# A nanobody against a Bifidobacterium diphosphokinase

The binder covers a surface made of two helical stretches, the loop between them and neighboring strands. The helices expose mostly hydrophobic side chains, while the loop offers charged groups and open backbone. This surface belongs to the target, 2-amino-4-hydroxy-6-hydroxymethyldihydropteridine diphosphokinase from Bifidobacterium, an enzyme of folate biosynthesis. The binder is a nanobody (VHH) of 121 residues.

Target sequence: MPTARRTVIAMLSRSRDAERLFRSTVVLLDAVPGTQIEGISPLYHVSNLDGPDAMSAVLQLTTTLSPKPLAATLQALRRAHEGAIELDIVDMEGVRFDDADCTVPWPEARSRAAVLAPWLDMDPEANLGGKPVSFLLALAPDAMQVGMLSDNWIIGETQ

Starting binder: QVQLVESGGRLVQTGGSLRLSCAASGDTDSILDMGWFRQAPGKEREFVAAIRLRSGSTYYADSVAGRFTISRDNAKNTVALQMNSLKPEDTAIYYCAAIARSGLRLFLTYWGQGTQVTVSS

Here is the predicted structure of the unmutated complex.
């Protein structure tokens, strides 16, 4: 029996349709055999000086997929959304994996507030590489470029 | 607002021990985590140790694990760093940090002024 592992996925999109793309991704990931969504962060706005602003969110799930099959699944979801959503494996509990096309934990996550802020908001106990996510966020160079946008985006439009 | 005051930094010999202290005042109920970073001349500020105030869980950089111990005195909102078996590589300005949640769902980092630790050969 493959072991189910607690896993964190980062979502980012520069599309005006980002919220819908994120909701679609959540539904599709929850439908993957051996995979179950366990947590969803608030939606964050990401300011960008060099191009269009973005939205980001973080998911916590459990999965029996190993890193390479999971990465392949995320690539398939990215293609299903015509490349309008970026999906990355941030961390898998108990996993250190480094291959040409897949590295877990994601090396850039430790310095990306667009990942760290929603993750900390979802899970105040989050840690990465033996460090509290709060302390990584304190040093992230983009910390001033992110802000919480919506707490209840997963259920659709808020009236 | 949170104010942090560090103390205890000084010159010590290799192999010696030192205890740093950081006292928090102001809106201390908002603090999630407290801990220490350090910055040596010409280097980036790096994580040293942290304590989660709610659970008491502790975290250490690999370079200090087994030599440094972080602890908290809840009655005084004080965090201490006991540093043993000091090496010249531990020479740095040590900064206390507190990470707090704002009422607007923001995360704010408060920094102390720093305290110099110098470990001589």
């Amino acid at each position: 029996m493959p072991t189910a592992r607690r896993t964190v996925i980062a979502m980012l999109s520069r599309s005006r349709d980002a919220e819908r793309l994120f909701r679609s991704t959540v539904v599709l990931l929850d439908a993957v055999p051996g995979t179950q969504i366990e947590g969803i962060s608030p939606l964050y706005h990401v300011s960008n000086l060099d191009g269009p602003d973005a939205m980001s969110a973080v998911l916590q799930l459990t999965t029996t997929l190993s890193p390479k099959p999971l990465a392949a699944t995320l690539q398939a979801l990215r293609r299903a959304h015509e490349g309008a959503i970026e999906l990355d494996i941030v961390d898998m509990e108990g996993v250190r994996f480094d291959d040409a096309d897949c590295t877990v934990p994601w090396p850039e996550a430790r310095s990306r507030a667009a990942v760290l802020a929603p993750w900390l908001d979802m899970d105040p106990e989050a840690n990465l590489g033996g460090k509290p996510v709060s302390f990584l966020l304190a040093l992230a160079p983009d910390a001033m470029q992110v802000g919480m946008l919506s707490d209840n985006w997963i259920i659709g439009e808020t009236q | 607002q949170v104010q942090l005051v560090e103390s205890g930094g000084r010159l010590v010999q290799t192999g010696g021990s030192l205890r740093l202290s950081c006292a928090a005042s102001g809106d201390t109920d908002s603090i999630l985590d407290m801990g220490w970073f350090r910055q040596a001349p010409g280097k980036e500020r790096e994580f040293v140790a942290a304590i989660r105030l709610r659970s008491g869980s502790t975290y250490y950089a690999d370079s200090v694990a087994g030599r440094f111990t972080i602890s908290r005195d809840n009655a005084k909102n004080t965090v201490a760093l006991q540093m043993n078996s000091l090496k010249p590589e531990d020479t740095a300005i040590y900064y206390c940090a507190a990470i707090a949640r704002s009422g607007l769902r923001l995360f704010l980092t408060y920094w102390g002024q720093g305290t110099q630790v110098t470990v001589s050969s």

All structures and binding effects described here are predicted by computation, not measured. Numbering is sequential along each chain and follows no antibody scheme. Each variant is made from, and compared with, the parent sequence, meaning the best design up to that point.

In the starting model, binder residues D33, F37, F47, A50 and I99 surround target F135. CDR2 lies along the target's loop, and CDR3 reaches across to target L120, D121 and M148.

## R52K/R105V

Taken as a pair, R52K/R105V is predicted to favor binding. In CDR2, R52 forms a salt bridge with target E125 and hydrogen bonds to the backbone of target P124, E125 and A126. Lysine keeps the P124 bond and still rests against E125. In CDR3, R105 contacts target M148 and pairs with target D151, whereas valine only grazes target Y44. Binder F107 gains contact with target A117.

The loss of salt bridges does not explain a gain, and this variant cannot separate the two mutations. Both enter the parent sequence.

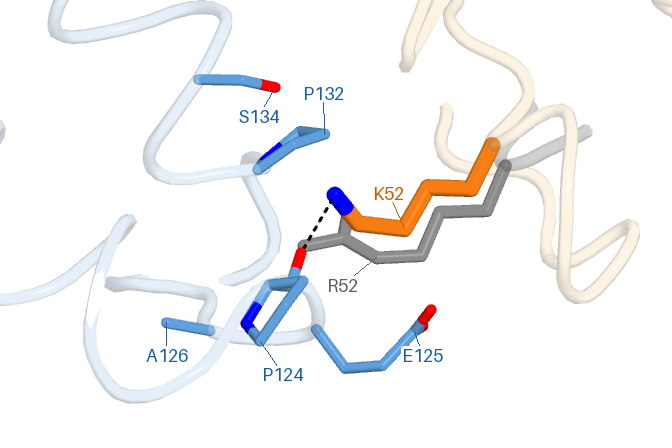
R52K beside target P124, E125 and A126, with the old side chain in gray, the new one in orange and target residues in blue. Each close-up shows one of several predicted models, with close polar atoms joined by dashes; the text follows the consensus of the predictions, so the two can differ.

## G35T/Y59Q

Against the parent sequence, G35T/Y59Q likely loses on predicted binding, by a wide margin. In the parent, G35 of CDR1 lightly brushes target F135, and Y59 of CDR2 leans on target P132. The variant cannot be placed reliably on the target. Threonine may crowd F135, or glutamine may be a poor substitute for a ring against proline. Neither mutation is kept.

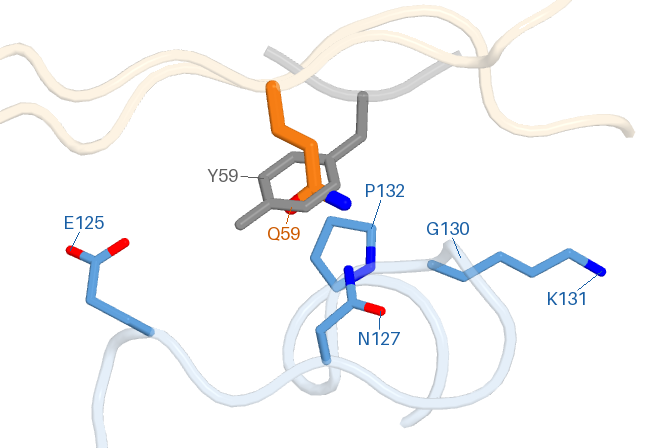
Y59Q near target N127, G130, K131 and P132.

## L104I

For L104I, the predicted consequence for complex formation is essentially no difference. L104 in CDR3 has no consistent partner on the target, while isoleucine reaches target M148. The new hydrophobic contact apparently adds little, and the parent keeps leucine.

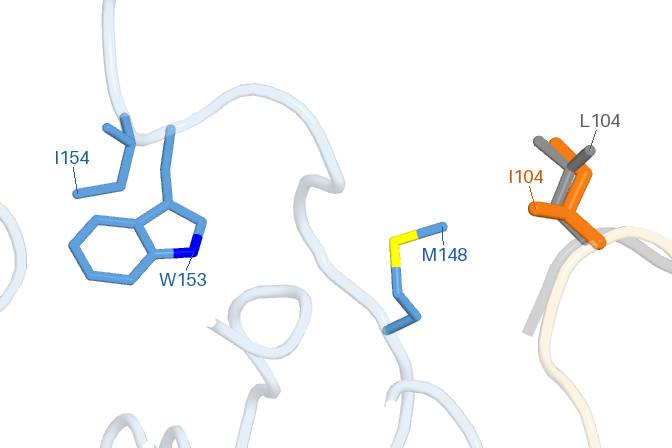
L104I with target M148, W153 and I154.

## L32Y/K52R

L32Y/K52R is modelled as a probable impairment, and a large one. In CDR1, L32 has no steady contact, and tyrosine extends to target P124. Arginine at binder position 52 regains the salt bridge and backbone hydrogen bond to target E125. Binder V105 gains target M148, but binder S55 loses its hydrogen bond to E125 and binder F107 leaves target A117.

The two larger side chains may shift how the binder sits, at a cost that outweighs their new contacts. The parent is unchanged.

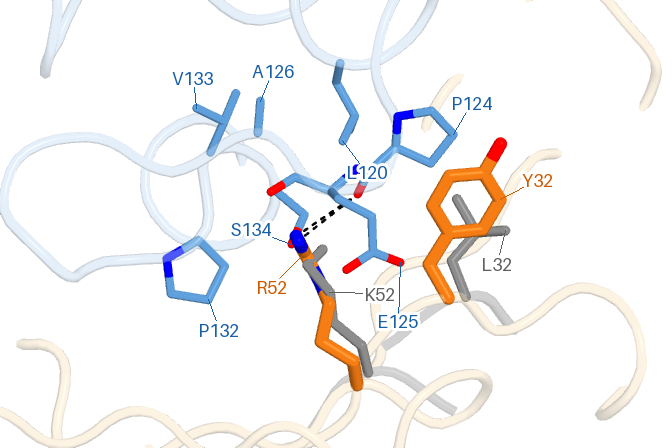
K52R and L32Y among target L120, P124, E125 and A126.

## Y59L/F107R

The computed binding call for Y59L/F107R is a large loss. In the parent, Y59 meets target P132, and F107 of CDR3 sits among target A117, L120, D121 and L137. No dependable complex emerges for the variant. Arginine could in principle pair with D121, but the rest of that patch is nonpolar and probably suits a charge poorly. The pair leaves each mutation's share unresolved, and both are dropped.

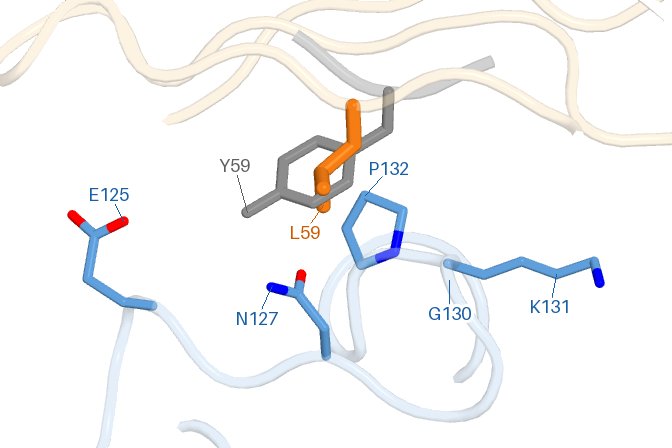
Y59L facing target N127, G130, K131 and P132.

## Y59F/I99N

Taken together, Y59F/I99N appears to strongly disfavor binding in the prediction. Y59F only removes the hydroxyl from the ring lying on target P132. I99N puts a polar amide where the CDR3 isoleucine covers target S134 and F135. That is the more drastic chemical change and the likelier cause, although the variant has no trustworthy bound structure to confirm it. The parent stays as it is.

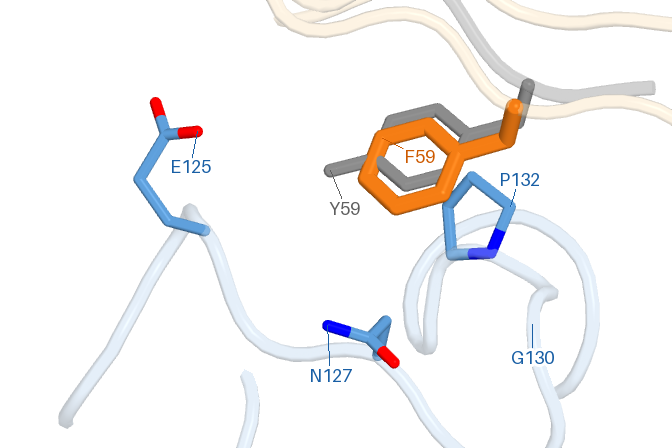
Y59F alongside target E125, N127, G130 and P132.

## R101L

Against the parent sequence, R101L is expected to lose heavily on binding. R101 in CDR3 forms a salt bridge with target D121. Leucine cannot make one, and the variant finds no well-defined position on the target. Because the mutation stands alone, it suggests that this helix aspartate needs a positive partner when the binder covers it. Arginine stays.

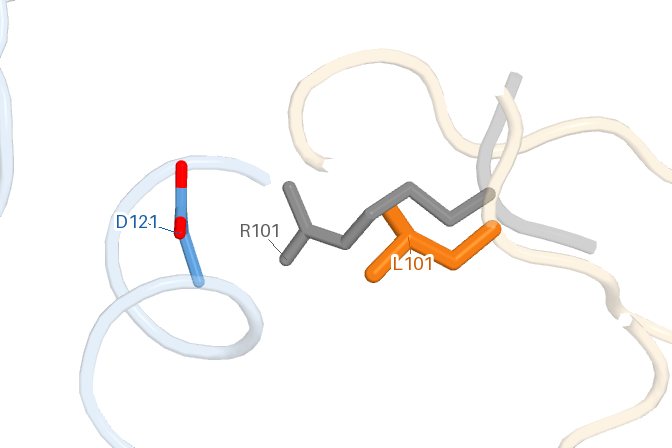
R101L opposite target D121.

## F107W

The predicted consequence of F107W for complex formation is a gain. Tryptophan keeps the phenylalanine's contacts with target A117, L120, D121 and L137, and adds hydrogen bonds to D121 and the backbone of A117. Elsewhere, binder L32 settles against target L120 and P124, and binder D33 against target S134.

The indole plausibly suits this site because it offers a broad ring to the nonpolar residues and an NH donor to nearby oxygens. F107W joins the parent sequence.

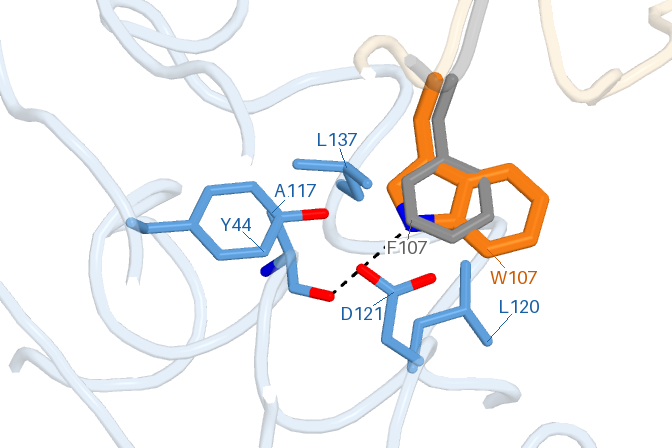
F107W among target Y44, A117, L120, D121 and L137.

## Y59W/I99N

Y59W/I99N is computed to be a probable severe impairment. In the current parent, Y59 touches target N127 and P132, while I99 spans target S134, F135 and A138. The variant's placement is too uncertain to give contacts. I99N now accompanies a large loss with two different aromatics at binder position 59, which points toward the asparagine without isolating it. Neither mutation is carried forward.

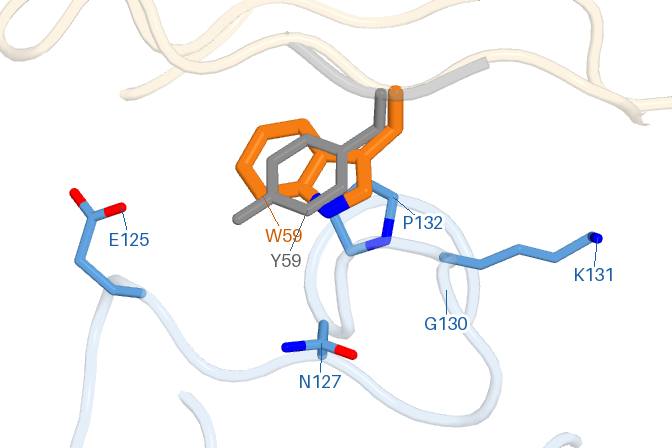
Y59W next to target N127, G130, K131 and P132.

## L106F/L108I

The predicted binding call for L106F/L108I is a gain. In CDR3, L106 only skims target strand residues V146 and G147, whereas phenylalanine lies against both. Binder L108 contacts target M144, and isoleucine has no lasting contact there.

Glycine leaves the strand's backbone exposed, which may make a good seat for a flat ring, but the gain can be assigned only to the pair. Both mutations pass into the parent sequence.

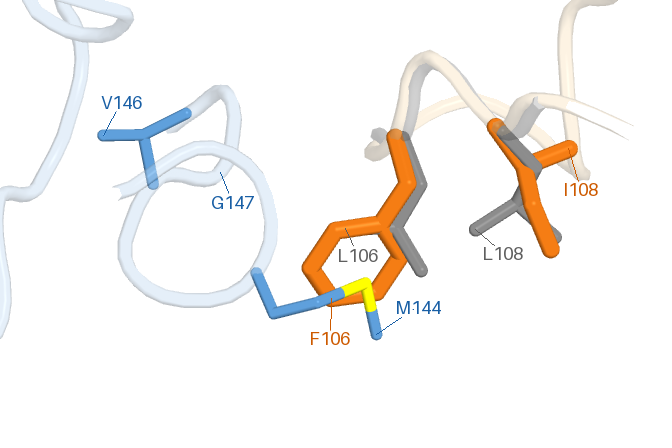
L106F and L108I with target M144, V146 and G147.

## D33I/T109Y

As a pair, D33I/T109Y is predicted to disfavor binding sharply. D33 in CDR1 hydrogen bonds to target S134 and touches target F135, and T109 in CDR3 rests on target A138. The variant yields no reliable complex. Isoleucine cannot make the hydrogen bond, and tyrosine may be too bulky so close to the helix, so either could be responsible. Both are discarded.

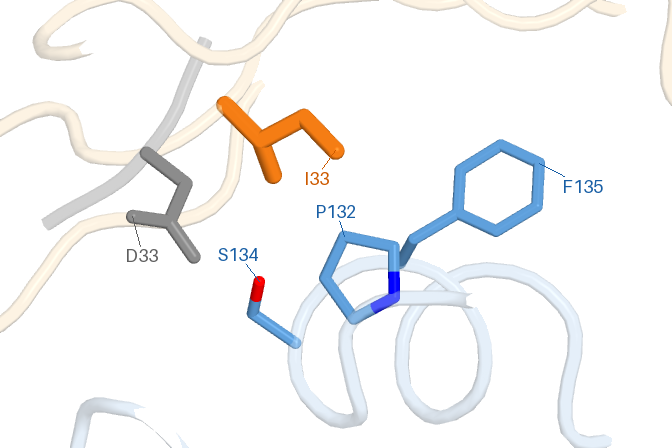
D33I near target P132, S134 and F135.

## R101K

Against the parent sequence, R101K likely ties on predicted binding. In this parent, R101 both pairs with target D121 and hydrogen bonds to target Y44. Lysine retains only the salt bridge, and binder I99 loses contact with target A138. Set beside R101L, this suggests that the positive charge matters more than arginine's extra hydrogen bond. The parent keeps R101.

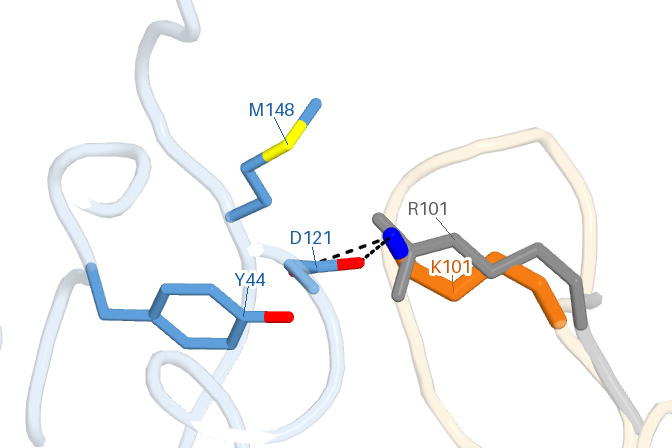
R101K with target Y44, D121 and M148.

## K52R

For K52R, the modelled effect on complex formation is a loss. Arginine keeps lysine's hydrogen bond to the backbone of target P124 and its contact with target E125. It adds backbone hydrogen bonds to target E125 and A126, plus a salt bridge with E125.

These richer contacts do not explain the result. Still, the single mutation shows a predicted preference for lysine here, consistent with both earlier pairs that change this position. K52 stays.

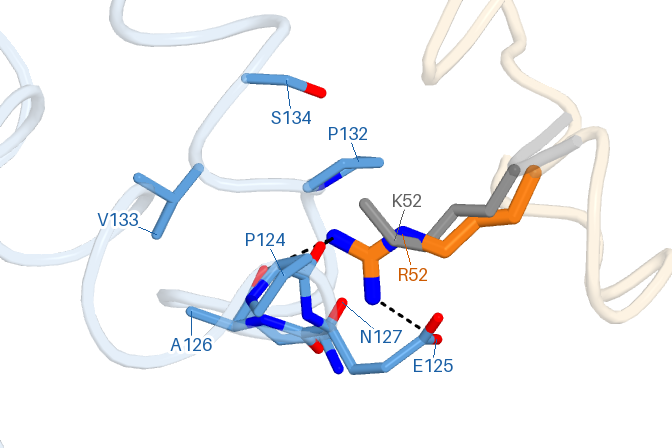
K52R along target P124, E125, A126 and N127.

## T109V

T109V is predicted to be a probable major impairment. Valine is nearly the same shape as threonine and still meets target A138, but binder W107 loses its hydrogen bond to target D121. The threonine hydroxyl may help hold CDR3 in shape, although the contacts hardly account for so large an effect. Threonine is retained.

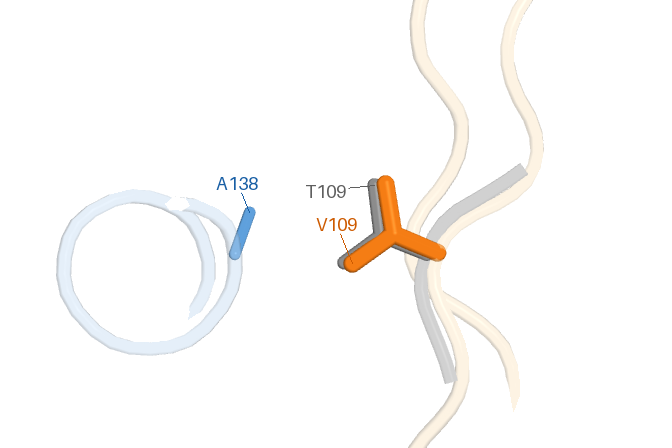
T109V beside target A138.

## G35R/R54N

The computed binding call for G35R/R54N is a large loss. Both parent residues make only glancing contact, G35 with target F135 and R54 of CDR2 with target P124 and E125. No credible bound arrangement is found for the variant.

Both pairs that replace binder G35 fare badly, so the absence of a side chain may leave needed room for target F135. Neither pair tests that position alone. The parent is unchanged.

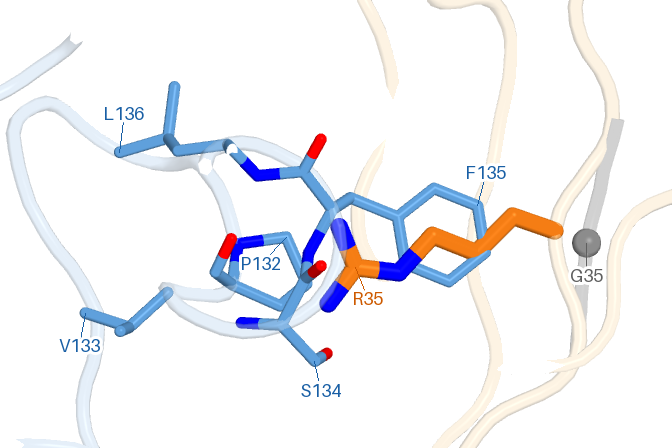
G35R near target P132, S134 and F135, with the variant superimposed on the parent's pose.

## M34V/W107N

Taken together, M34V/W107N appears to greatly disfavor predicted binding. In CDR1, methionine and valine alike only graze target F135. Asparagine at binder position 107 gives up the tryptophan's hydrogen bonds and its fit among target A117, L120, D121 and L137, leaving a faint touch on L120. Binder L32 loses target L120 and P124, and target F135 loses binder F47 while gaining binder A97.

Removing the large ring is the likeliest cause, though M34V may contribute. Neither mutation is kept.

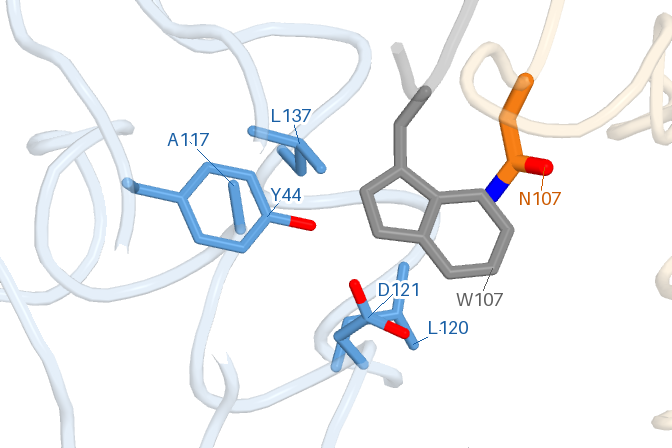
W107N amid target Y44, A117, L120, D121 and L137.

## Y59L/R101K

Against the parent sequence, Y59L/R101K is expected to tie on binding. Leucine keeps tyrosine's contacts with target N127 and P132 and adds target G130 and K131. Binder K101 again holds target D121 but not target Y44. Binder K52 trades its bond to target P124 for hydrogen bonds to target N127 and the E125 backbone, plus a salt bridge with E125. Binder D33 and I99 lose contact with target F135 and A138, respectively.

Leucine's acceptability here suggests that F107R is the main problem in Y59L/F107R. The tie leaves the parent in place.

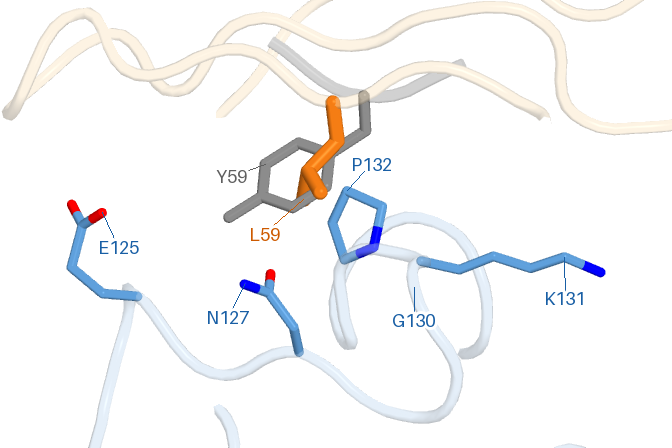
Y59L with target E125, N127, G130, K131 and P132.

## R52K/R105V/L106F/F107W/L108I

The best design overall carries these five mutations. Its predicted binding is far better than that of the starting binder, and its interface is modelled with confidence.

Final binder: QVQLVESGGRLVQTGGSLRLSCAASGDTDSILDMGWFRQAPGKEREFVAAIKLRSGSTYYADSVAGRFTISRDNAKNTVALQMNSLKPEDTAIYYCAAIARSGLVFWITYWGQGTQVTVSS

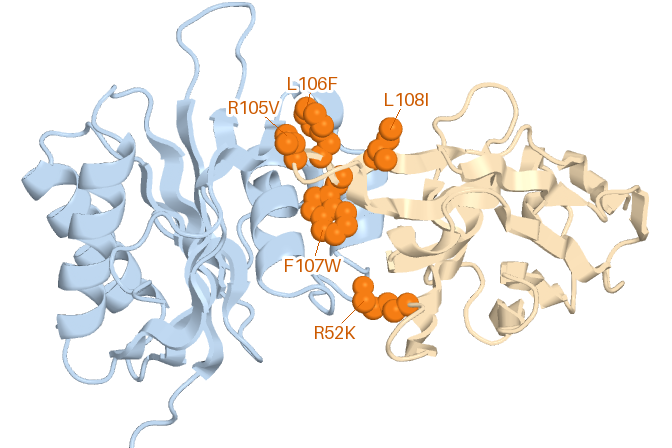
The whole final complex, with the target in pale blue, the binder in pale orange and side chains that differ from the start as orange spheres.

## What this target wants from a binder

The predictions favor hydrophobic cover over target F135, A138 and L139, supplied by binder F37, F47, A50, I99 and W111, with binder D33 hydrogen bonding to target S134. On the other helix, they favor tryptophan at binder position 107 and a positive charge, either arginine or lysine, at binder position 101 opposite target D121.

Along the target's loop, lysine is preferred to arginine at binder position 52, and either tyrosine or leucine serves at 59. Near the target's strand, the favored design has V105 and F106, along with I108, although each arrives as half of a pair.

The clearest changes to avoid in the binder are removing the charge at 101 and replacing threonine with valine at 109. Paired mutations also argue, less directly, against adding a side chain at 35, asparagine at 99, arginine or asparagine at 107, and the combinations D33I/T109Y and L32Y/K52R. Extra contacts alone are a poor guide, since L104I and K52R both add them without improving predicted binding.